# Designing a minibinder against a type II haloacid dehalogenase

The target is a type II haloacid dehalogenase from Bacteroidota, or possibly one domain of it. Enzymes of this family cleave carbon–halogen bonds in small halogenated acids.

Target sequence: MEAFSKPELLIFDVNETLLDMSNVKEEINTVLQNEYAFNIWFPQLLNYAMVDTITNRYHHFGEIAEATLKMTAYSLNKKINQEELSSILKTMACLTPHPEVEEAVKKLKEAGFTLVALTNGALKVAKQQMEFAGLECYFDKVFSVEEVKAFKPSYKAYNYVLDTMKVKAKNAMLVAAHGWDIAGAKSAGLQTAFIARKGKSTYPLADDPEIKVNDLTGFADFIIN

The binder is a helical miniprotein of 63 residues.

Starting design: SSDEAFAEFLERFNELAERLAAGADPRVVRKAVQALLQRYLPQMTFDHLEEFLAIFKEVFRRR

Predicted complex (target, then binder):
Amino acid sequence: MEAFSKPELLIFDVNETLLDMSNVKEEINTVLQNEYAFNIWFPQLLNYAMVDTITNRYHHFGEIAEATLKMTAYSLNKKINQEELSSILKTMACLTPHPEVEEAVKKLKEAGFTLVALTNGALKVAKQQMEFAGLECYFDKVFSVEEVKAFKPSYKAYNYVLDTMKVKAKNAMLVAAHGWDIAGAKSAGLQTAFIARKGKSTYPLADDPEIKVNDLTGFADFIIN
Amino acid sequence: SSDEAFAEFLERFNELAERLAAGADPRVVRKAVQALLQRYLPQMTFDHLEEFLAIFKEVFRRR
Repeated sequence: MEAFSKPELLIFDVNETLLDMSNVKEEINTVLQNEYAFNIWFPQLLNYAMVDTITNRYHHFGEIAEATLKMTAYSLNKKINQEELSSILKTMACLTPHPEVEEAVKKLKEAGFTLVALTNGALKVAKQQMEFAGLECYFDKVFSVEEVKAFKPSYKAYNYVLDTMKVKAKNAMLVAAHGWDIAGAKSAGLQTAFIARKGKSTYPLADDPEIKVNDLTGFADFIIN
Repeated sequence: SSDEAFAEFLERFNELAERLAAGADPRVVRKAVQALLQRYLPQMTFDHLEEFLAIFKEVFRRR
């Protein structure tokens, strides 16, 4: 683990980091009749979010998700109809947290950290996700990249949070299960904690995170003590 | 029909919400609601889902 200074602000990624994506993965793999369809699609979703950011042509994350599901279906020689797309998007809106998440974020709030969320998802959807998961009450604010129309890992997304919360990057820590988010936040000057959810890894060519743990229980135990 | 499925879902949800009002642990009730929604979600429209999430928010608001 890298050395760190104790941050005052914890910025949480939402999808996969806090919220379990298993039901979306299972549904996409079933619909497209391929056990790897989700693993093909989700990177494409992120890729085209980055395309939209670089070309300054923002679309809501759900719109990109729908478009890239069609692209993934095509690449697998499958079709996906509107009813199936709608069902997947509904599932994404109703995710549950990983089992340890609520207790961990409760402990972090009780320890005096300021907790915020930062998601590529549209703000309305993100607030609904956090409320449905029972997590909203532990967070001081839910941020969406929609407010700056630039997806993570653009520095604009992280700086918007820092500017709004009036916290310097060195006093904030991005907590995420995605190597691209860790790399982006690190590049923007934030401290980072990587949550090694199943199958996730850091980006080997980026600087190491200050903290690397297997779940939010481990993160809370580390940073509180 | 989707309307019939949604009405059935809301009946089941209201039974769970009554347990919350009677003092059941909100975390336990929330998990039960989440599981219930998973069973009905394929039969619901986006409008049904939006309507339910507004109700859900109000029922759990005082957590």

The site is largely helical. One stretch of the target runs from Ser86 past Lys90 into a loop bearing Cys94 and Thr96, and another presents Lys124, Gln128, Glu131 and Phe132. The binder faces them with its second and third helices.

All structures and outcomes here are computed, not measured: changes in binding reflect how a structure prediction model rates each variant's interface. Each variant is built on the best design so far, the current lead, and compared with it. Mutations are always in the binder.

## The surface from Lys90 to Phe132

The first variant changes Gln34 to Lys and Phe46 to Tyr, and computed binding drops sharply. In the starting design, Gln34 on helix 2 rests against the target's Thr96 and Phe132 and hydrogen bonds to the Phe132 backbone. Phe46 on helix 3 lies against the target's Ser86, Leu89 and Lys90. The variant has no reliable predicted placement, so its contacts cannot tell us which mutation is responsible.

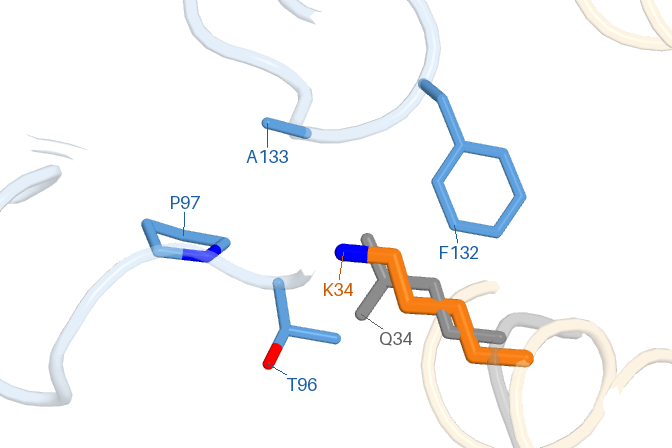
Gln34 to Lys near the target's Thr96 and Phe132, with the old side chain gray, the new one orange and target residues blue. Only one of the repeated predictions is pictured each time, with dashes for its possible hydrogen bonds; the discussion ignores those that don't recur across predictions.

With Leu49 to Gln, on helix 3, computed binding stays about level. The leucine touches the target's Lys90 and Cys94. Glutamine gives up Cys94 but keeps Lys90 and hydrogen bonds to its backbone, plausibly an even trade of nonpolar contact for polar. The starting design remains the current lead.

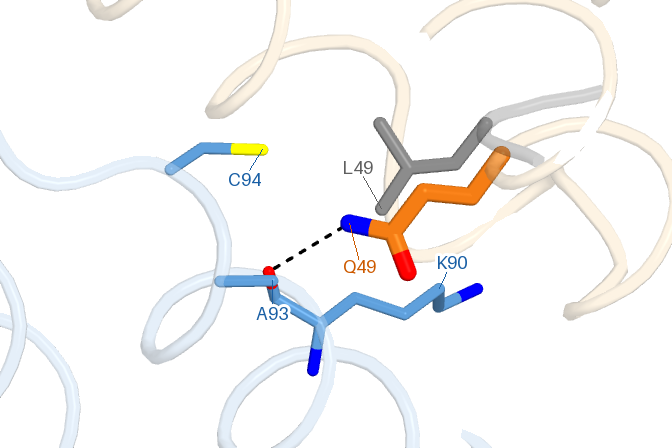
Leu49 to Gln beside the target's Lys90, Ala93 and Cys94.

Combining Arg27 to Phe, Arg30 to Ser and Phe56 to Ile sends computed binding far down. In the current lead, Arg27 forms salt bridges with the target's Glu102 and Glu103, Arg30 touches Gly134, and Phe56 meets Phe132. The model cannot place this variant with confidence. Losing two positive charges and an aromatic ring together could explain that, though their shares are unknown.

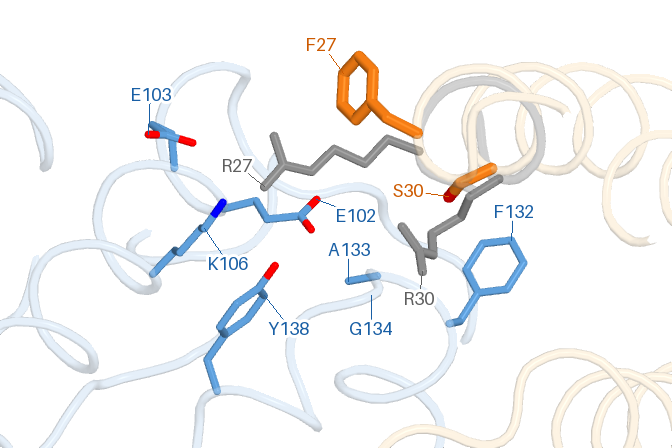
Arg27 to Phe and Arg30 to Ser, laid onto the earlier design's pose, near the target's Glu102, Glu103, Phe132 and Gly134.

Next come Gln34 to Ile and Gln38 to Leu, and computed binding falls steeply. Isoleucine still touches the target's Thr96 and Phe132, but it has no amide to bond with the Phe132 backbone. Residue 38 only grazes the target's Asn23 in either form, and the binder's Arg27 loses its salt bridge to Glu102. The result suggests that nonpolar contact is a poor substitute for polar groups on this face of helix 2.

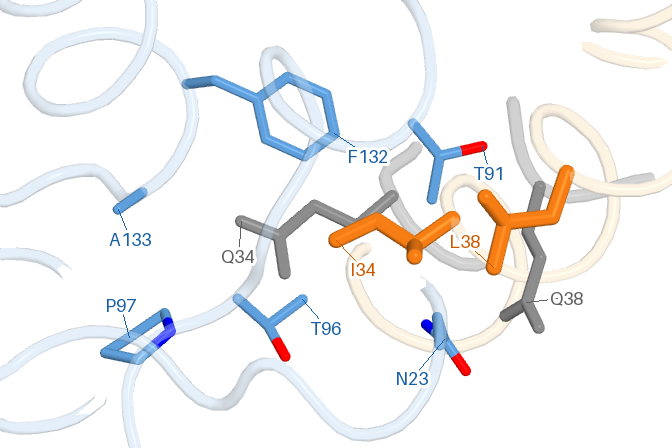
Gln34 to Ile and Gln38 to Leu, with the target's Asn23, Thr91, Thr96 and Phe132.

## Helix 2 and the approach to Phe132

Changing Lys31 to Ala raises computed binding. Neither side chain has a steady contact with the target, so the effect is probably indirect. Alanine favors helices, and its neighbors do adjust: the binder's Arg30 leaves Gly134 to touch Ala133 and bond with the Phe132 backbone, while Val33 reaches Phe132. The binder's Arg27 loses its bridge to Glu103 but also moves clear of the like-charged Lys106. This variant becomes the current lead.

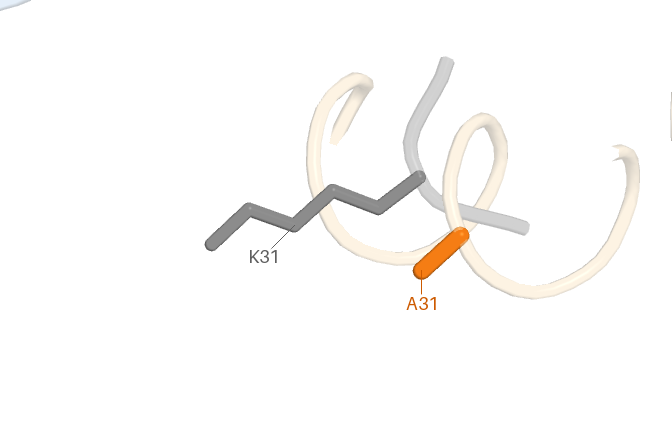
Lys31 to Ala, with no target residue close enough to be drawn.

When Arg30 to Ile is paired with Gln34 to Val, computed binding goes down. In the current lead, Arg30 hydrogen bonds to the target's Phe132 backbone, and Gln34 to Asn23 and the Cys94 backbone. Neither replacement can make such bonds: Ile30 just brushes Thr96, and Val34 keeps only Phe132. New hydrogen bonds from the binder's Gln38 and Arg61 apparently do not make up the loss.

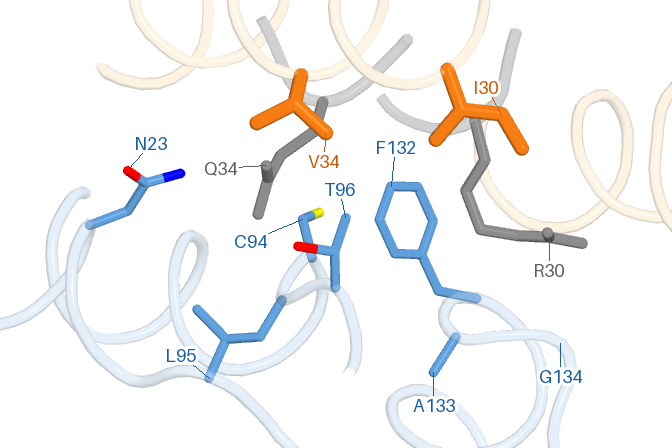
Arg30 to Ile and Gln34 to Val among the target's Asn23, Cys94, Thr96, Phe132 and Ala133.

Asn14 to Arg together with Phe56 to Ala also lowers computed binding. Position 14, on helix 1, has no steady target contact before or after. Ala56 no longer reaches the target's Phe132, although the binder's Phe52 now does. The missing ring at 56 is the likelier cause, but the pair does not isolate it.

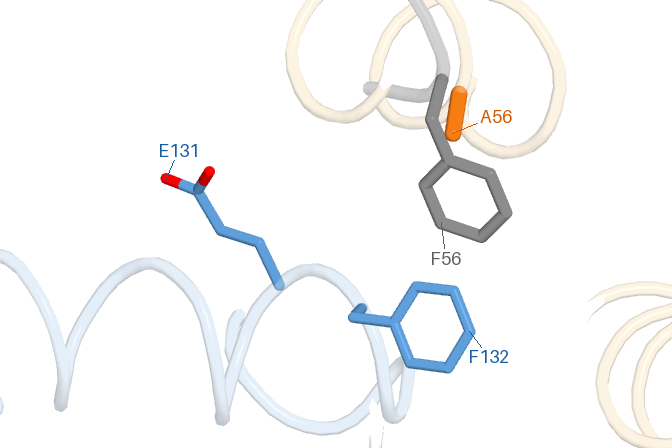
Phe56 to Ala opposite the target's Glu131 and Phe132.

A variant carrying Leu37 to Glu, Phe56 to Ile and Lys57 to Glu shows a large fall in computed binding. It yields no dependable complex, so we must reason from the current lead. There, Leu37 sits against the target's Cys94 and Phe132, a nonpolar setting in which a carboxylate would be costly to bury. Phe56 also meets Phe132, and Lys57 pairs with Glu131, which a glutamate would be expected to repel. Any of the three could contribute.

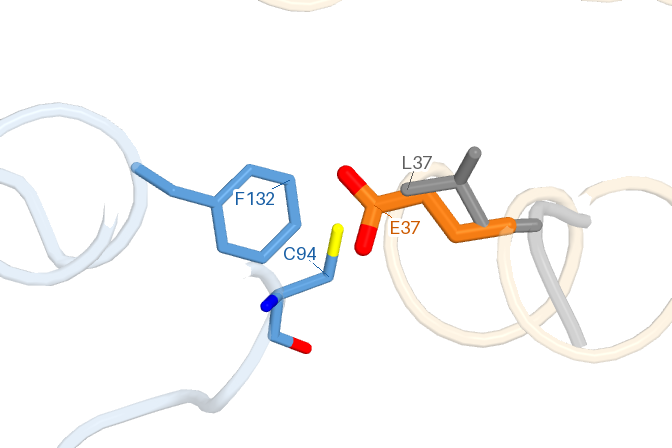
Leu37 to Glu, laid onto the earlier design's pose, by the target's Cys94 and Phe132.

## The end of helix 2 and the target's Lys90

Leu41 to Ala with Pro42 to Arg takes computed binding up. Leu41 touches the target's Lys90 and Thr91, whereas alanine touches Ser87 and Lys90 and retains the backbone hydrogen bond to Lys90. Arg42, like the proline, only skims the surface, although the target's acidic Glu83 and Glu84 are nearby. The binder's Gln38 gains hydrogen bonds to Asn23, and Leu37 loses contact with Phe132. A smaller side chain and the removal of a proline may together let the helix end settle better. Both mutations pass into the current lead.

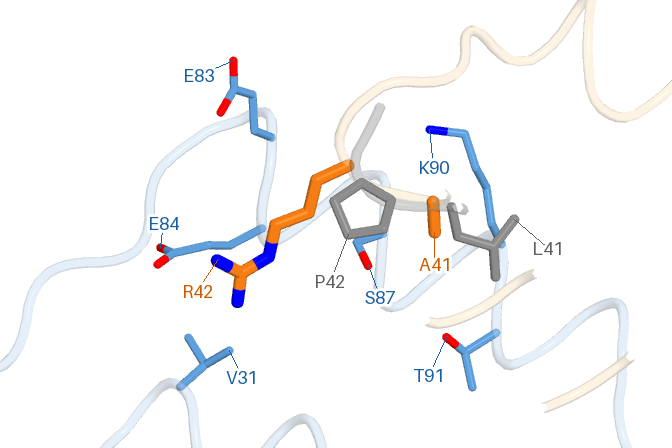
Leu41 to Ala and Pro42 to Arg facing the target's Glu83, Glu84, Ser87, Lys90 and Thr91.

Ala41 to Asp and Phe46 to Gln bring computed binding down a long way. Aspartate adds hydrogen bonds to the target's Ser87 and Thr91, but places a negative charge near its Glu27. Gln46 hardly reaches Lys90 and loses the ring's contacts with Ser86 and Leu89. Charge repulsion and lost packing are both plausible causes, and the example shows that extra hydrogen bonds need not improve a design.

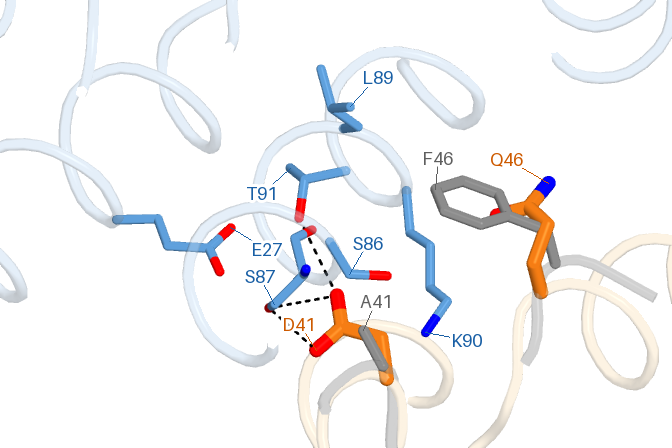
Ala41 to Asp and Phe46 to Gln, with the target's Glu27, Ser86, Ser87, Leu89, Lys90 and Thr91.

## Helix 3, from Ser86 to Gln128

After Leu53 to Val and Arg63 to Lys, computed binding declines. Both leucine and valine touch the target's Gln128, and residue 63 has no steady contact in either form. The binder's Lys57 gains a salt bridge to Glu136, while Gln38 loses its bond to the Asn23 backbone. These contacts offer no clear explanation, though valine is shorter than leucine and less suited to a helix.

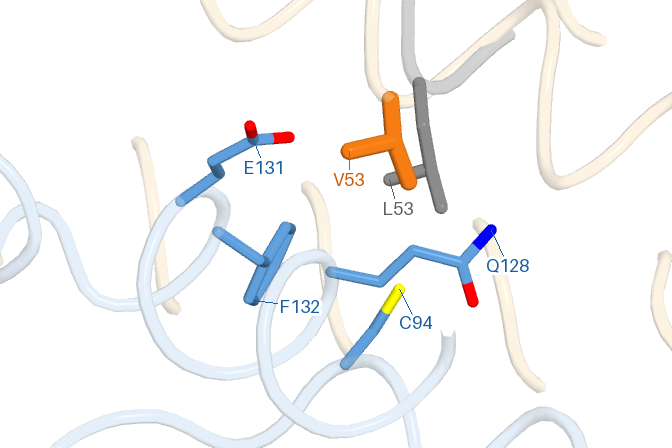
Leu53 to Val near the target's Cys94, Gln128, Glu131 and Phe132.

Met44 to Trp, Glu50 to Trp and Phe56 to Leu together cut computed binding severely. In the current lead, Met44 in the connecting loop makes a backbone hydrogen bond to the target's Lys90, Glu50 pairs with Lys124, and Phe56 contacts Phe132. No trustworthy arrangement emerges for the variant. Two bulky rings might crowd the interface, and both the charge at 50 and the ring at 56 are gone.

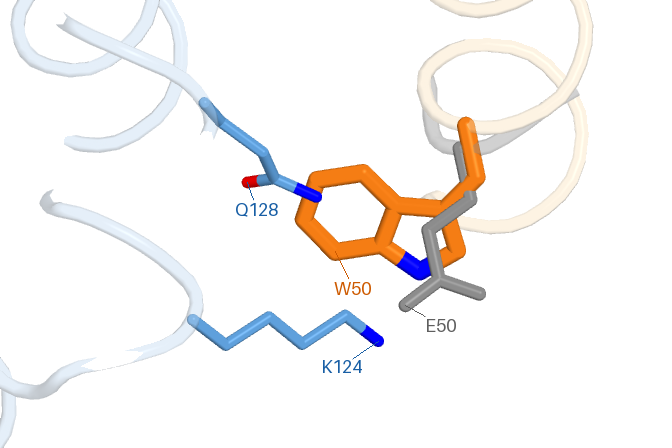
Glu50 to Trp beside the target's Lys124 and Gln128.

With Leu37 to Val, Glu50 to Asp and Phe60 to Met, computed binding rises. Val37 keeps the contact with the target's Cys94, and position 60 has no steady target contact either way. The shorter Asp50 preserves the salt bridge to Lys124 and adds a hydrogen bond to Gln128. That is the most visible gain, but it cannot be credited alone. All three mutations are carried into the current lead.

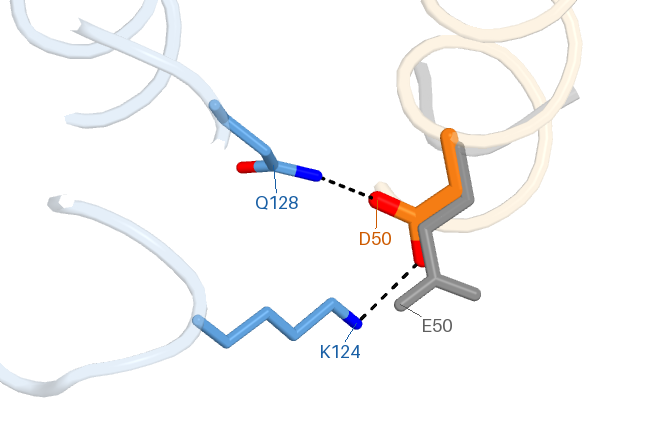
Glu50 to Asp with the target's Lys124 and Gln128.

Phe46 to Tyr, now on its own, leaves computed binding essentially unchanged. The ring still lies against the target's Ser86 and Lys90, though no longer Leu89. This tolerance points to Lys34 as the likelier problem in the first variant, allowing for the different background. The current lead keeps Phe46.

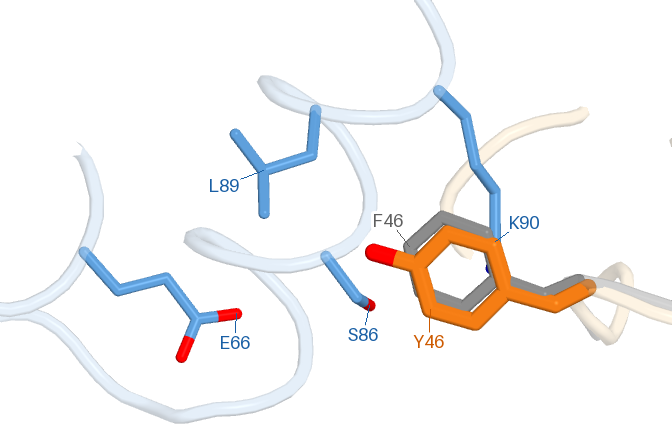
Phe46 to Tyr near the target's Glu66, Ser86, Leu89 and Lys90.

For Asp50 to Pro, computed binding plunges, and the model finds no convincing placement. Proline can replace neither the salt bridge to the target's Lys124 nor the hydrogen bond to Gln128. It also lacks a backbone NH and may distort helix 3, so the loss need not come from charge alone.

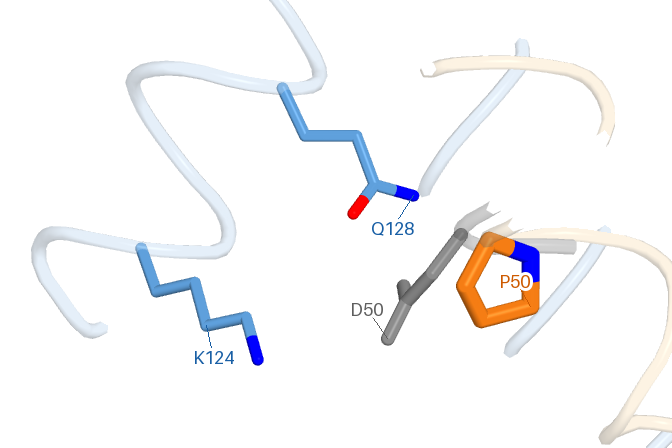
Asp50 to Pro opposite the target's Lys124 and Gln128.

## The assembled interface

The best design carries Lys31 to Ala, Leu37 to Val, Leu41 to Ala, Pro42 to Arg, Glu50 to Asp and Phe60 to Met. Its computed binding is far above that of the starting design, and its interface is predicted with confidence.

Final design: SSDEAFAEFLERFNELAERLAAGADPRVVRAAVQALVQRYARQMTFDHLDEFLAIFKEVMRRR

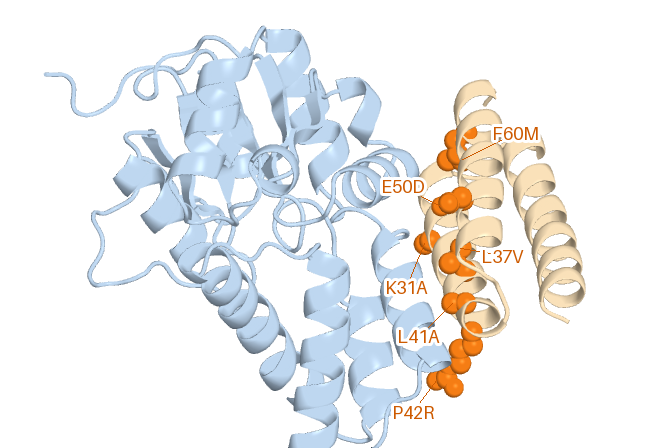
The whole final complex, with the target pale blue, the binder pale orange and side chains that differ from the start as orange spheres.

The predictions favor surrounding the target's Phe132 with the binder's Arg30, Val33, Gln34 and Phe56. Long polar side chains suit helix 2, where Arg30 bonds to the Phe132 backbone, Gln34 to Asn23 and the Cys94 backbone, and Gln38 to Asn23 and Glu27. Every variant replacing Arg30, Gln34 or Phe56 fares worse, though always with other mutations present.

Around the target's Lys90 and Cys94, they favor a nonpolar residue at binder position 37, a small one at 41 and an aromatic ring at 46, with backbone hydrogen bonds from 41 and 44. Position 49 accepts leucine or glutamine, and alanine is preferred to lysine at 31. Further along helix 3, they favor an acid at 50 facing the target's Lys124, leucine at 53 against Gln128, and lysine at 57 facing Glu131.

The predictions argue against proline at 50 and, less directly, against acids at 37, 41 or 57, tryptophans at 44 and 50, and trading the hydrogen-bonding side chains of helix 2 for nonpolar ones.